The target was N-(5'-phosphoribosyl)anthranilate isomerase from Streptomyces.

Target sequence: MWLKVCGLTRTSEIRLLSSSPVTTVGLWYGVPDGKADLTRDELTTLAGLALERGLEPVLVTLLDDPEQLRDAVRASGVRRVQLHGYTTPRQVAAVRAALPDVVLLKVLHVRRGKVLEKPFVTAFERAGTDLFLFDSVGDDGRIGSTGKPLDPAALAPVLDTVRIPFLLAGGLTAGAAKEHGAALRHDGFLGIDVDSGARRPDGTLAPLIVDGIRHAWSEELRRRREELRHAVAVS

Starting minibinder sequence: MRRRRRYTLKELYDMLKRQVSSNPISKKIRRKLLDDIEDLASIVESDSDSDDDDEKDDIIDFLMMIFVQLALQSDSD

Computed backbone of the complex, before any changes:
Amino acid sequence: MWLKVCGLTRTSEIRLLSSSPVTTVGLWYGVPDGKADLTRDELTTLAGLALERGLEPVLVTLLDDPEQLRDAVRASGVRRVQLHGYTTPRQVAAVRAALPDVVLLKVLHVRRGKVLEKPFVTAFERAGTDLFLFDSVGDDGRIGSTGKPLDPAALAPVLDTVRIPFLLAGGLTAGAAKEHGAALRHDGFLGIDVDSGARRPDGTLAPLIVDGIRHAWSEELRRRREELRHAVAVS
Amino acid sequence: MRRRRRYTLKELYDMLKRQVSSNPISKKIRRKLLDDIEDLASIVESDSDSDDDDEKDDIIDFLMMIFVQLALQSDSD
Repeated sequence: MWLKVCGLTRTSEIRLLSSSPVTTVGLWYGVPDGKADLTRDELTTLAGLALERGLEPVLVTLLDDPEQLRDAVRASGVRRVQLHGYTTPRQVAAVRAALPDVVLLKVLHVRRGKVLEKPFVTAFERAGTDLFLFDSVGDDGRIGSTGKPLDPAALAPVLDTVRIPFLLAGGLTAGAAKEHGAALRHDGFLGIDVDSGARRPDGTLAPLIVDGIRHAWSEELRRRREELRHAVAVS
Repeated sequence: MRRRRRYTLKELYDMLKRQVSSNPISKKIRRKLLDDIEDLASIVESDSDSDDDDEKDDIIDFLMMIFVQLALQSDSD
């Protein structure tokens, strides 16, 4: 199971996570007014250190301009780009054309009990998206660490359509794993993304909290996959 | 029942284009939002037979979030 930790701003956070069972780290670039937004130089420094320490950096962005994204990818050496804005499938296709070799993540936004991009899931896949990330957003539509828990009931109608791997995000805690049985049984479930859930109340990363989240979700994944295997064997 | 069947997805997109065109926003934001509406309209029309009111609401909600995002980015300049 993948575990992504998002919103890193300091080299000490990368060093702290380099001994943890974390696969990827999220680095924000082009996120105006974002609390973890990085300059180009900070992105490049943190991405370089992450790669040296065996952590795969993910460029998390609201940018949709293919040339700005190409420039940032070339400067930083990241190989994964997460389009976190309310982008269209045509915009995803333009980014894919400009960056044919990156792993391209598209965020699907969960708000008021539904996935906003539901009508366009297949179009996003055809546009060249490699992974989806389901993320909760605030009622005002602002993107970023709202702390609002991801609504598992909102995902259920969309999961039958999704044919690529996906991550879950949005206020995820260790205890939330029990609520996401439909996603955990889906063949495309790749893992989870945490930001505030990985931190103490003062905002500092807590490796023991990260380990607890990973353990709880991995155990629930194992349990849900065993239930599916039993149900298929009995039918 | 009667009111919900009175307009198509094409008519919905035409209404949204008119509302965007009359909104007091920058030329850059207006053009980008009209382009996004056109893109989404072409995708839904190629899926051809959807006249689902829930899908129309989903499309409106998504376009509203695109608009909010563009307006917030403009204000931060």

All structures and binding outcomes described here were predicted by computation rather than measured.

The first mutant carried L40E and Q69I, and the binder was now predicted to bind the target far less readily. In the parent sequence, L40 on helix 2 lay against target T88 and F120, while Q69 on helix 3 touched target G85 and Y86 and hydrogen-bonded to the Y86 backbone. The mutant could not be placed reliably on the target. Glutamate put a charge where leucine had met an aromatic ring, and isoleucine has no side-chain group for hydrogen bonding, so either mutation could have been responsible.

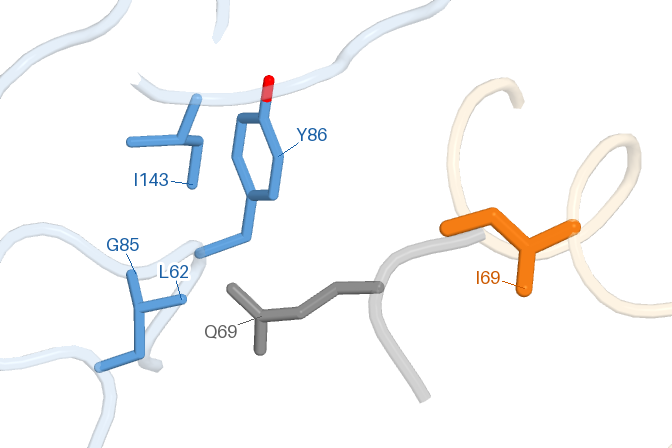
Q69I overlaid on the parent's pose near target L62, G85, Y86 and I143, with the old side chain in gray, the new one in orange and target residues in blue. Only one of the repeated predictions is pictured each time, with dashes for its possible hydrogen bonds; the text follows the consensus of the predictions, so the two can differ.

When the binder took on K32P and E55K, its predicted engagement with the target was roughly preserved. Proline on helix 2 gave up the salt bridge from K32 to target D64 and made no lasting contact of its own, and binder L72 lost touch with target R142. On helix 3, K55 rested against target P119 just as E55 had, suggesting that this contact depended little on charge. The parent sequence was kept.

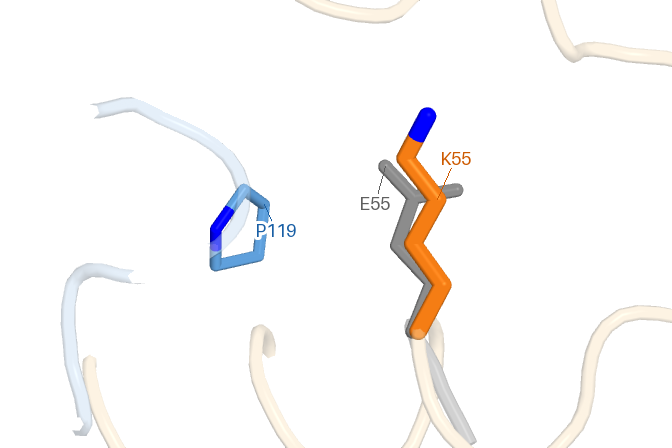
E55K beside target P119.

Against the target, the I43Y form was predicted to perform better than the parent sequence. I43 on helix 2 had touched target P89, F120 and A123, and the tyrosine kept P89 and A123. Nearby, binder D39 gained contact with target T88 and hydrogen bonds to both T88 and the R90 backbone. Aromatic rings sit well against proline, and the larger side chain may have settled helix 2 into a position that suited D39. I43Y was carried forward.

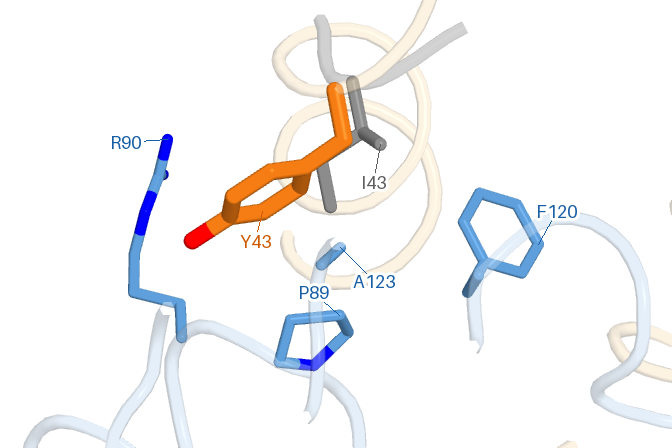
I43Y among target P89, R90, F120 and A123.

The binder with S42D and D58N was expected to bind less avidly than the parent sequence. S42 on helix 2 had only grazed target R90, and aspartate formed a salt bridge with it. On helix 3, N58 stayed against target P119 but traded the salt bridge from D58 to target K114 for hydrogen bonds to the backbone of target V115 and L116. These contacts offered no clear explanation for the decline, and both mutations were dropped.

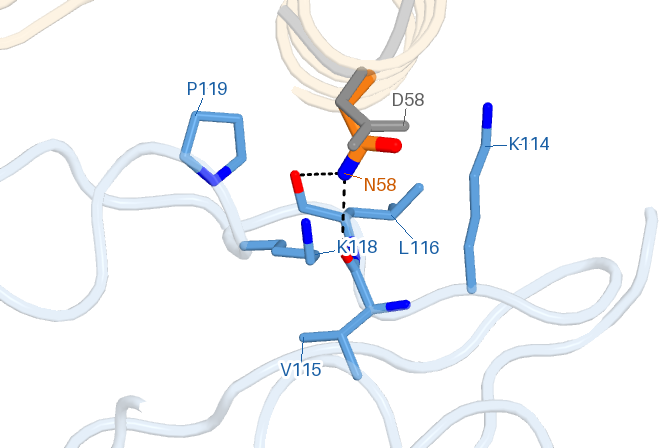
D58N near target K114, V115, L116, K118 and P119.

With M65F and Q69L in place, the target was predicted to be engaged far worse than by the parent sequence. No dependable binding arrangement emerged. M65 on helix 3 had fitted among target Y86, R111 and L116, where a rigid ring may have been harder to accommodate than flexible methionine. Leucine at binder position 69, like isoleucine before it, could not keep the hydrogen bond to the target Y86 backbone. That shared loss was a plausible cause, although Q69 was never mutated alone.

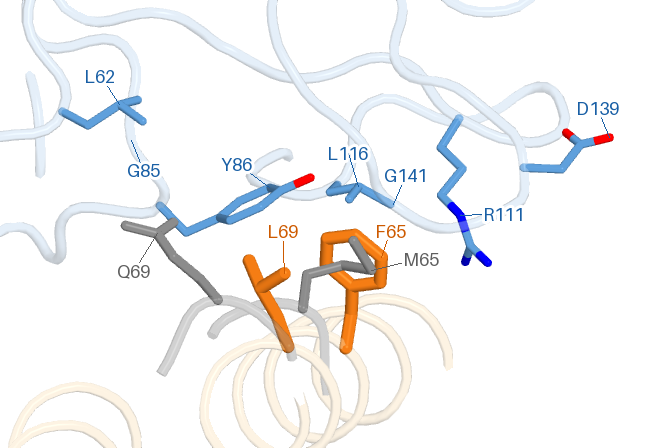
M65F and Q69L with surrounding target residues, including G85, Y86, R111 and L116.

The modelled interaction between the target and the L40M, I59L mutant suffered badly. In the parent sequence, L40 and I59 reached target F120 from helices 2 and 3, with L40 also touching target T88 and I59 touching target P119. Both replacements were hydrophobic and similar in size to the originals, yet the mutant's position on the target was left uncertain. Side-chain shape around F120 therefore seemed to matter, at one or both positions.

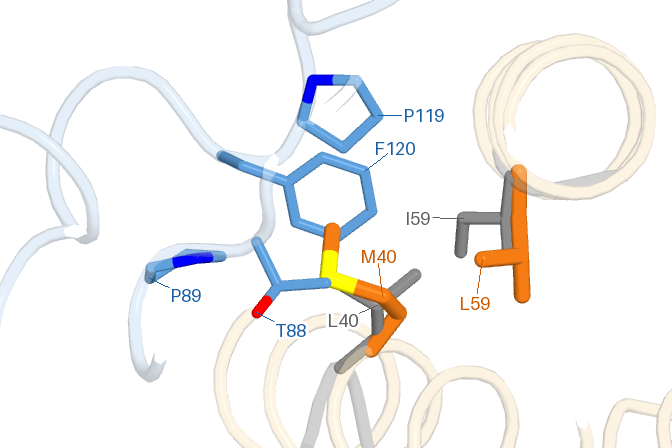
L40M and I59L beside target T88, P89, P119 and F120.

Given D39K and D57P, the binder was predicted to bind the target much less readily. D39 on helix 2 had hydrogen-bonded to target T88 and the R90 backbone, whereas D57 had only brushed target K114. The prediction yielded no trustworthy complex. Lysine could not accept those hydrogen bonds and brought a positive charge close to R90, while proline may have distorted helix 3.

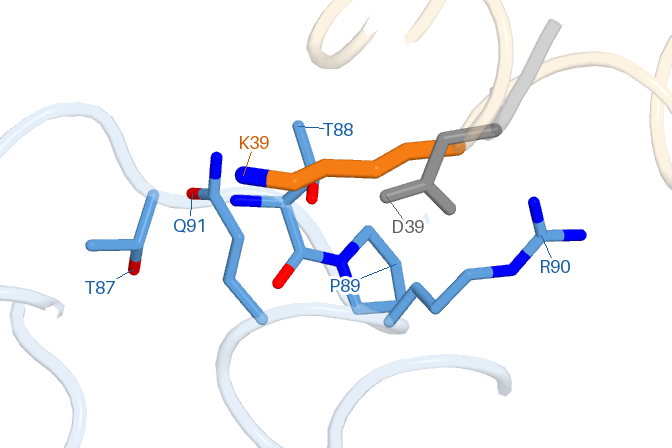
D39K overlaid on the parent's pose near target T87, T88, P89, R90 and Q91.

Once the binder took on D39E and L40I, its predicted engagement was impaired. E39 reproduced the aspartate's contacts with target T88 and R90, and I40 still touched target T88 and F120. The only contact lost was on the other helix, between binder M65 and target L116. Isoleucine branches close to the backbone and may have fitted less well than leucine, but the contacts did not reveal which mutation was at fault.

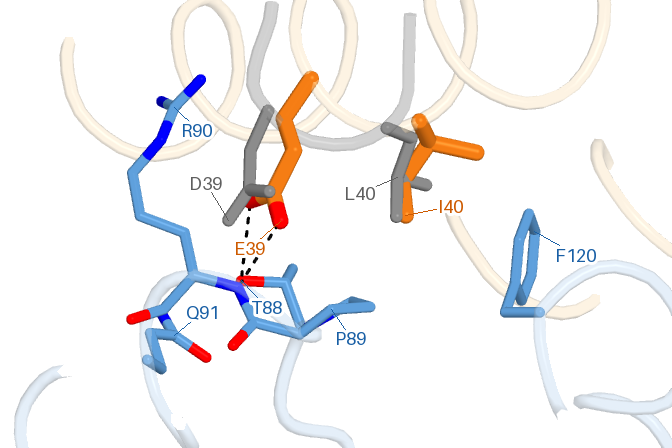
D39E and L40I near target T88, P89, R90, Q91 and F120.

The D39N, Y43F form performed far worse against the target than the parent sequence in the prediction. N39 kept the hydrogen bonds to target T88 and the R90 backbone, though it sat less closely against T88. F43 met target P89 and A123 as tyrosine had, and binder D35 gained a salt bridge to R90. Such small contact changes did not account for so large a drop. The missing negative charge beside R90, the missing tyrosine hydroxyl, or both may have mattered.

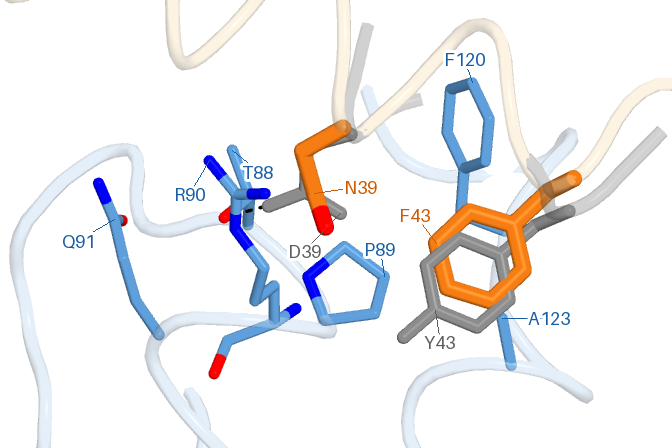
D39N and Y43F near target T88, P89, R90, Q91, F120 and A123.

The binder with D57F and I66R was predicted to bind less avidly than the parent sequence. F57 found no stable partner on the target. R66 on helix 3 kept the isoleucine's contact with target Y86, and added a hydrogen bond to its backbone, contact with target T88 and a salt bridge to target D64. Binder D39 meanwhile lost its close fit against T88. The new polar contacts may not have repaid the cost of moving a charged group out of water, though D57F could also have contributed.

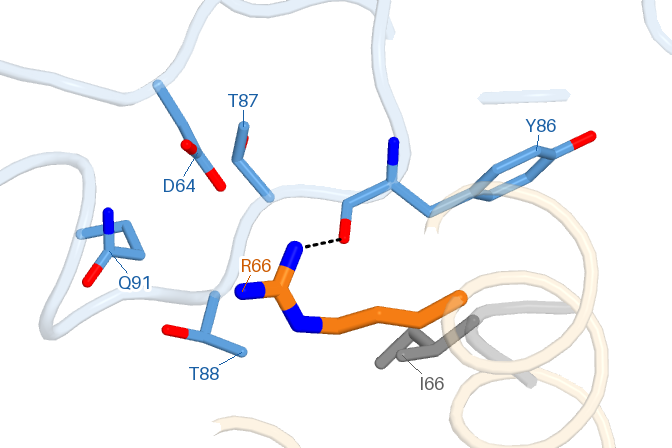
I66R among target D64, Y86, T87, T88 and Q91.

With D58T and L72F in place, the target was predicted to be engaged better than by the parent sequence. T58 gave up the salt bridge to target K114 but stayed against target P119 and reached target L116, which binder F62 now touched as well. Further along helix 3, F72 met target D33, where L72 had no consistent partner. Threonine's methyl group, which aspartate and asparagine lack, may have suited the nonpolar L116 and P119 surface, although the gain could not be assigned to one mutation. Both were carried forward.

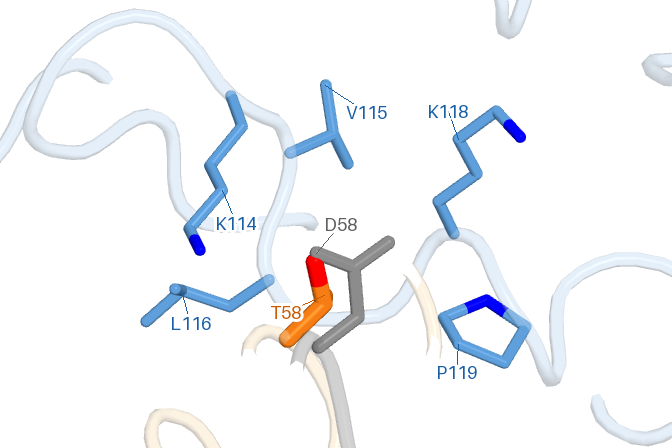
D58T near target K114, V115, L116, K118 and P119.

The predicted interaction between the target and the L40I, E55Y mutant suffered greatly. I40 retained target T88 and F120, and Y55 retained target P119, but binder I59 lost contact with F120 and binder M65 with target L116. L40I had now appeared with different partners in mutants that declined, which pointed to isoleucine disturbing the fit around F120. A cost from the bulky Y55 remained possible too.

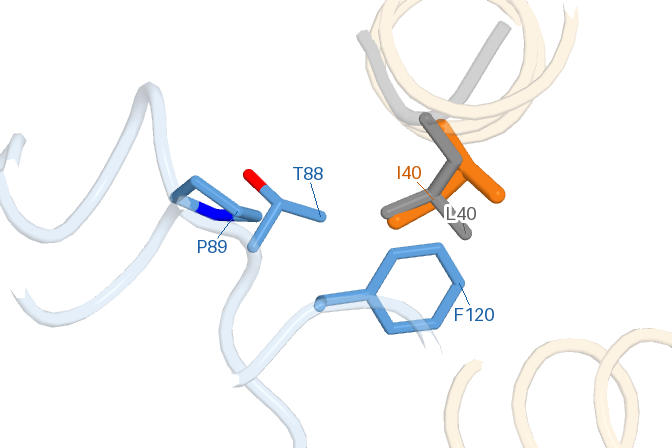
L40I beside target T88, P89 and F120.

Carrying D39E and D61Q, the binder was predicted to bind the target more readily. E39 again kept the aspartate's contacts with target T88 and R90. Q61 on helix 3 exchanged a salt bridge with target K114 for a hydrogen bond to target R111 and contact with target L116, while binder D57 now paired with K114. The gain came despite the loss of contacts from binder D36, L40 and M65 to target Q91, T88 and L116, respectively. Glutamine's extra reach may have helped, and the result cast further suspicion on L40I in the earlier D39E mutant. Both mutations entered the parent sequence.

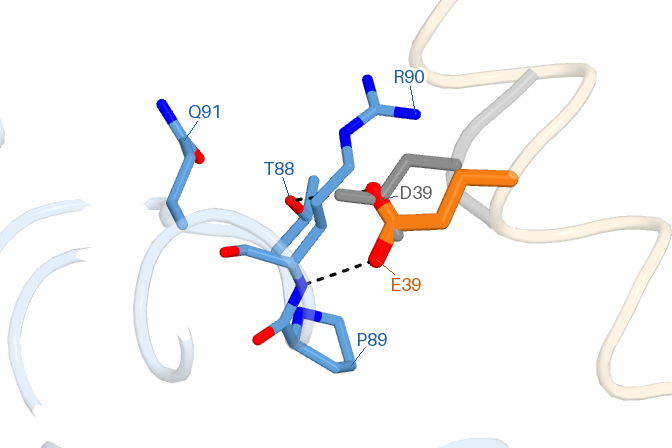
D39E near target T88, P89, R90 and Q91.

When the binder took on L40F and Q61Y, its expected engagement was severely impaired. F40 touched target T88 and P89 as well as F120. Y61 lay against target R111 and L116 and hydrogen-bonded to the target G141 backbone, but the hydrogen bond to R111 was gone. Binder D57 also lost its salt bridge to target K114, and binder T58 its contact with target P119. The larger rings may have made their new contacts by displacing helix 3.

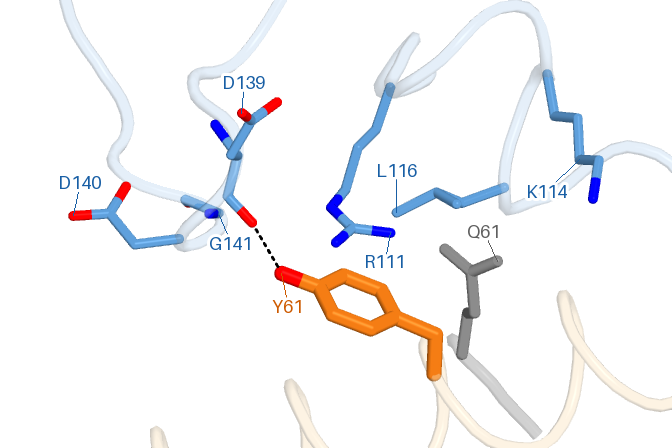
Q61Y among target R111, K114, L116, D139, D140 and G141.

Against the target, the E39K, E55K form was predicted to perform far worse than the parent sequence. E39 had hydrogen-bonded to target T88 and the R90 backbone, and E55 had rested against target P119, but the mutant had no well-defined placement. Because E55K had been tolerated earlier alongside K32P, lysine at binder position 39, next to the positively charged R90, was the likelier cause.

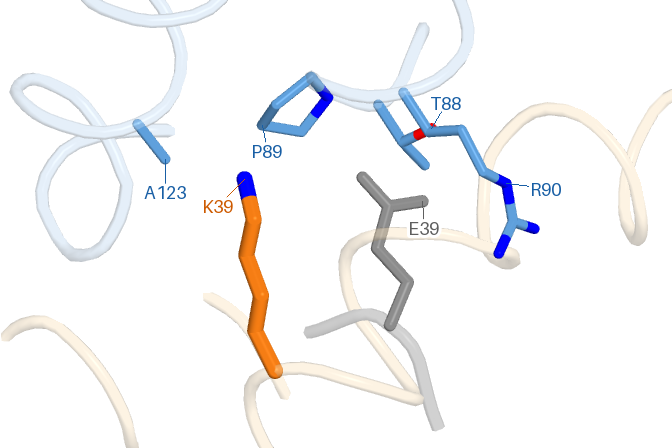
E39K overlaid on the parent's pose near target T88, P89, R90 and A123.

The best design overall combined D39E, I43Y, D58T, D61Q and L72F. It was predicted to bind far better than the starting design, with a confidently modelled interface.

Final sequence: MRRRRRYTLKELYDMLKRQVSSNPISKKIRRKLLDDIEELASYVESDSDSDDDDEKDTIIQFLMMIFVQLAFQSDSD

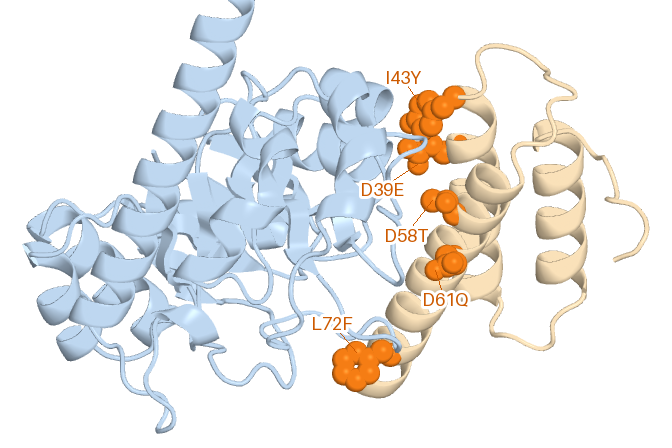
The whole final complex, with the target in pale blue, the binder in pale orange and side chains that differ from the start as orange spheres.

Overall, the predictions favored a closely fitted nonpolar core with polar anchors around it, though most mutations were tested in pairs. In the final model, binder L40, Y43, I59 and F62 surrounded target F120, while binder F62, M65, I66 and Q69 covered target Y86. On helix 2, this target preferred an acidic residue at 39 for T88 and R90, leucine at 40, and tyrosine at 43 against P89 and A123. On helix 3, it favored threonine at 58 against L116 and P119, and glutamines at 61 and 69 to hydrogen-bond with R111 and the Y86 backbone. Binder D54 and D57 supplied negative charge for target K114. F72 was retained, but its contact with target D33 did not persist.

The predictions argued against a neutral or positive residue at binder position 39, any of the tested replacements for L40, and aliphatic residues at 69. Mutants with aromatic rings at 55, 57, 61 or 65, proline at 57, leucine at 59 or arginine at 66 also fared worse, though a partner mutation could have been responsible in each case. Extra contacts and new salt bridges alone were no guarantee of better predicted binding.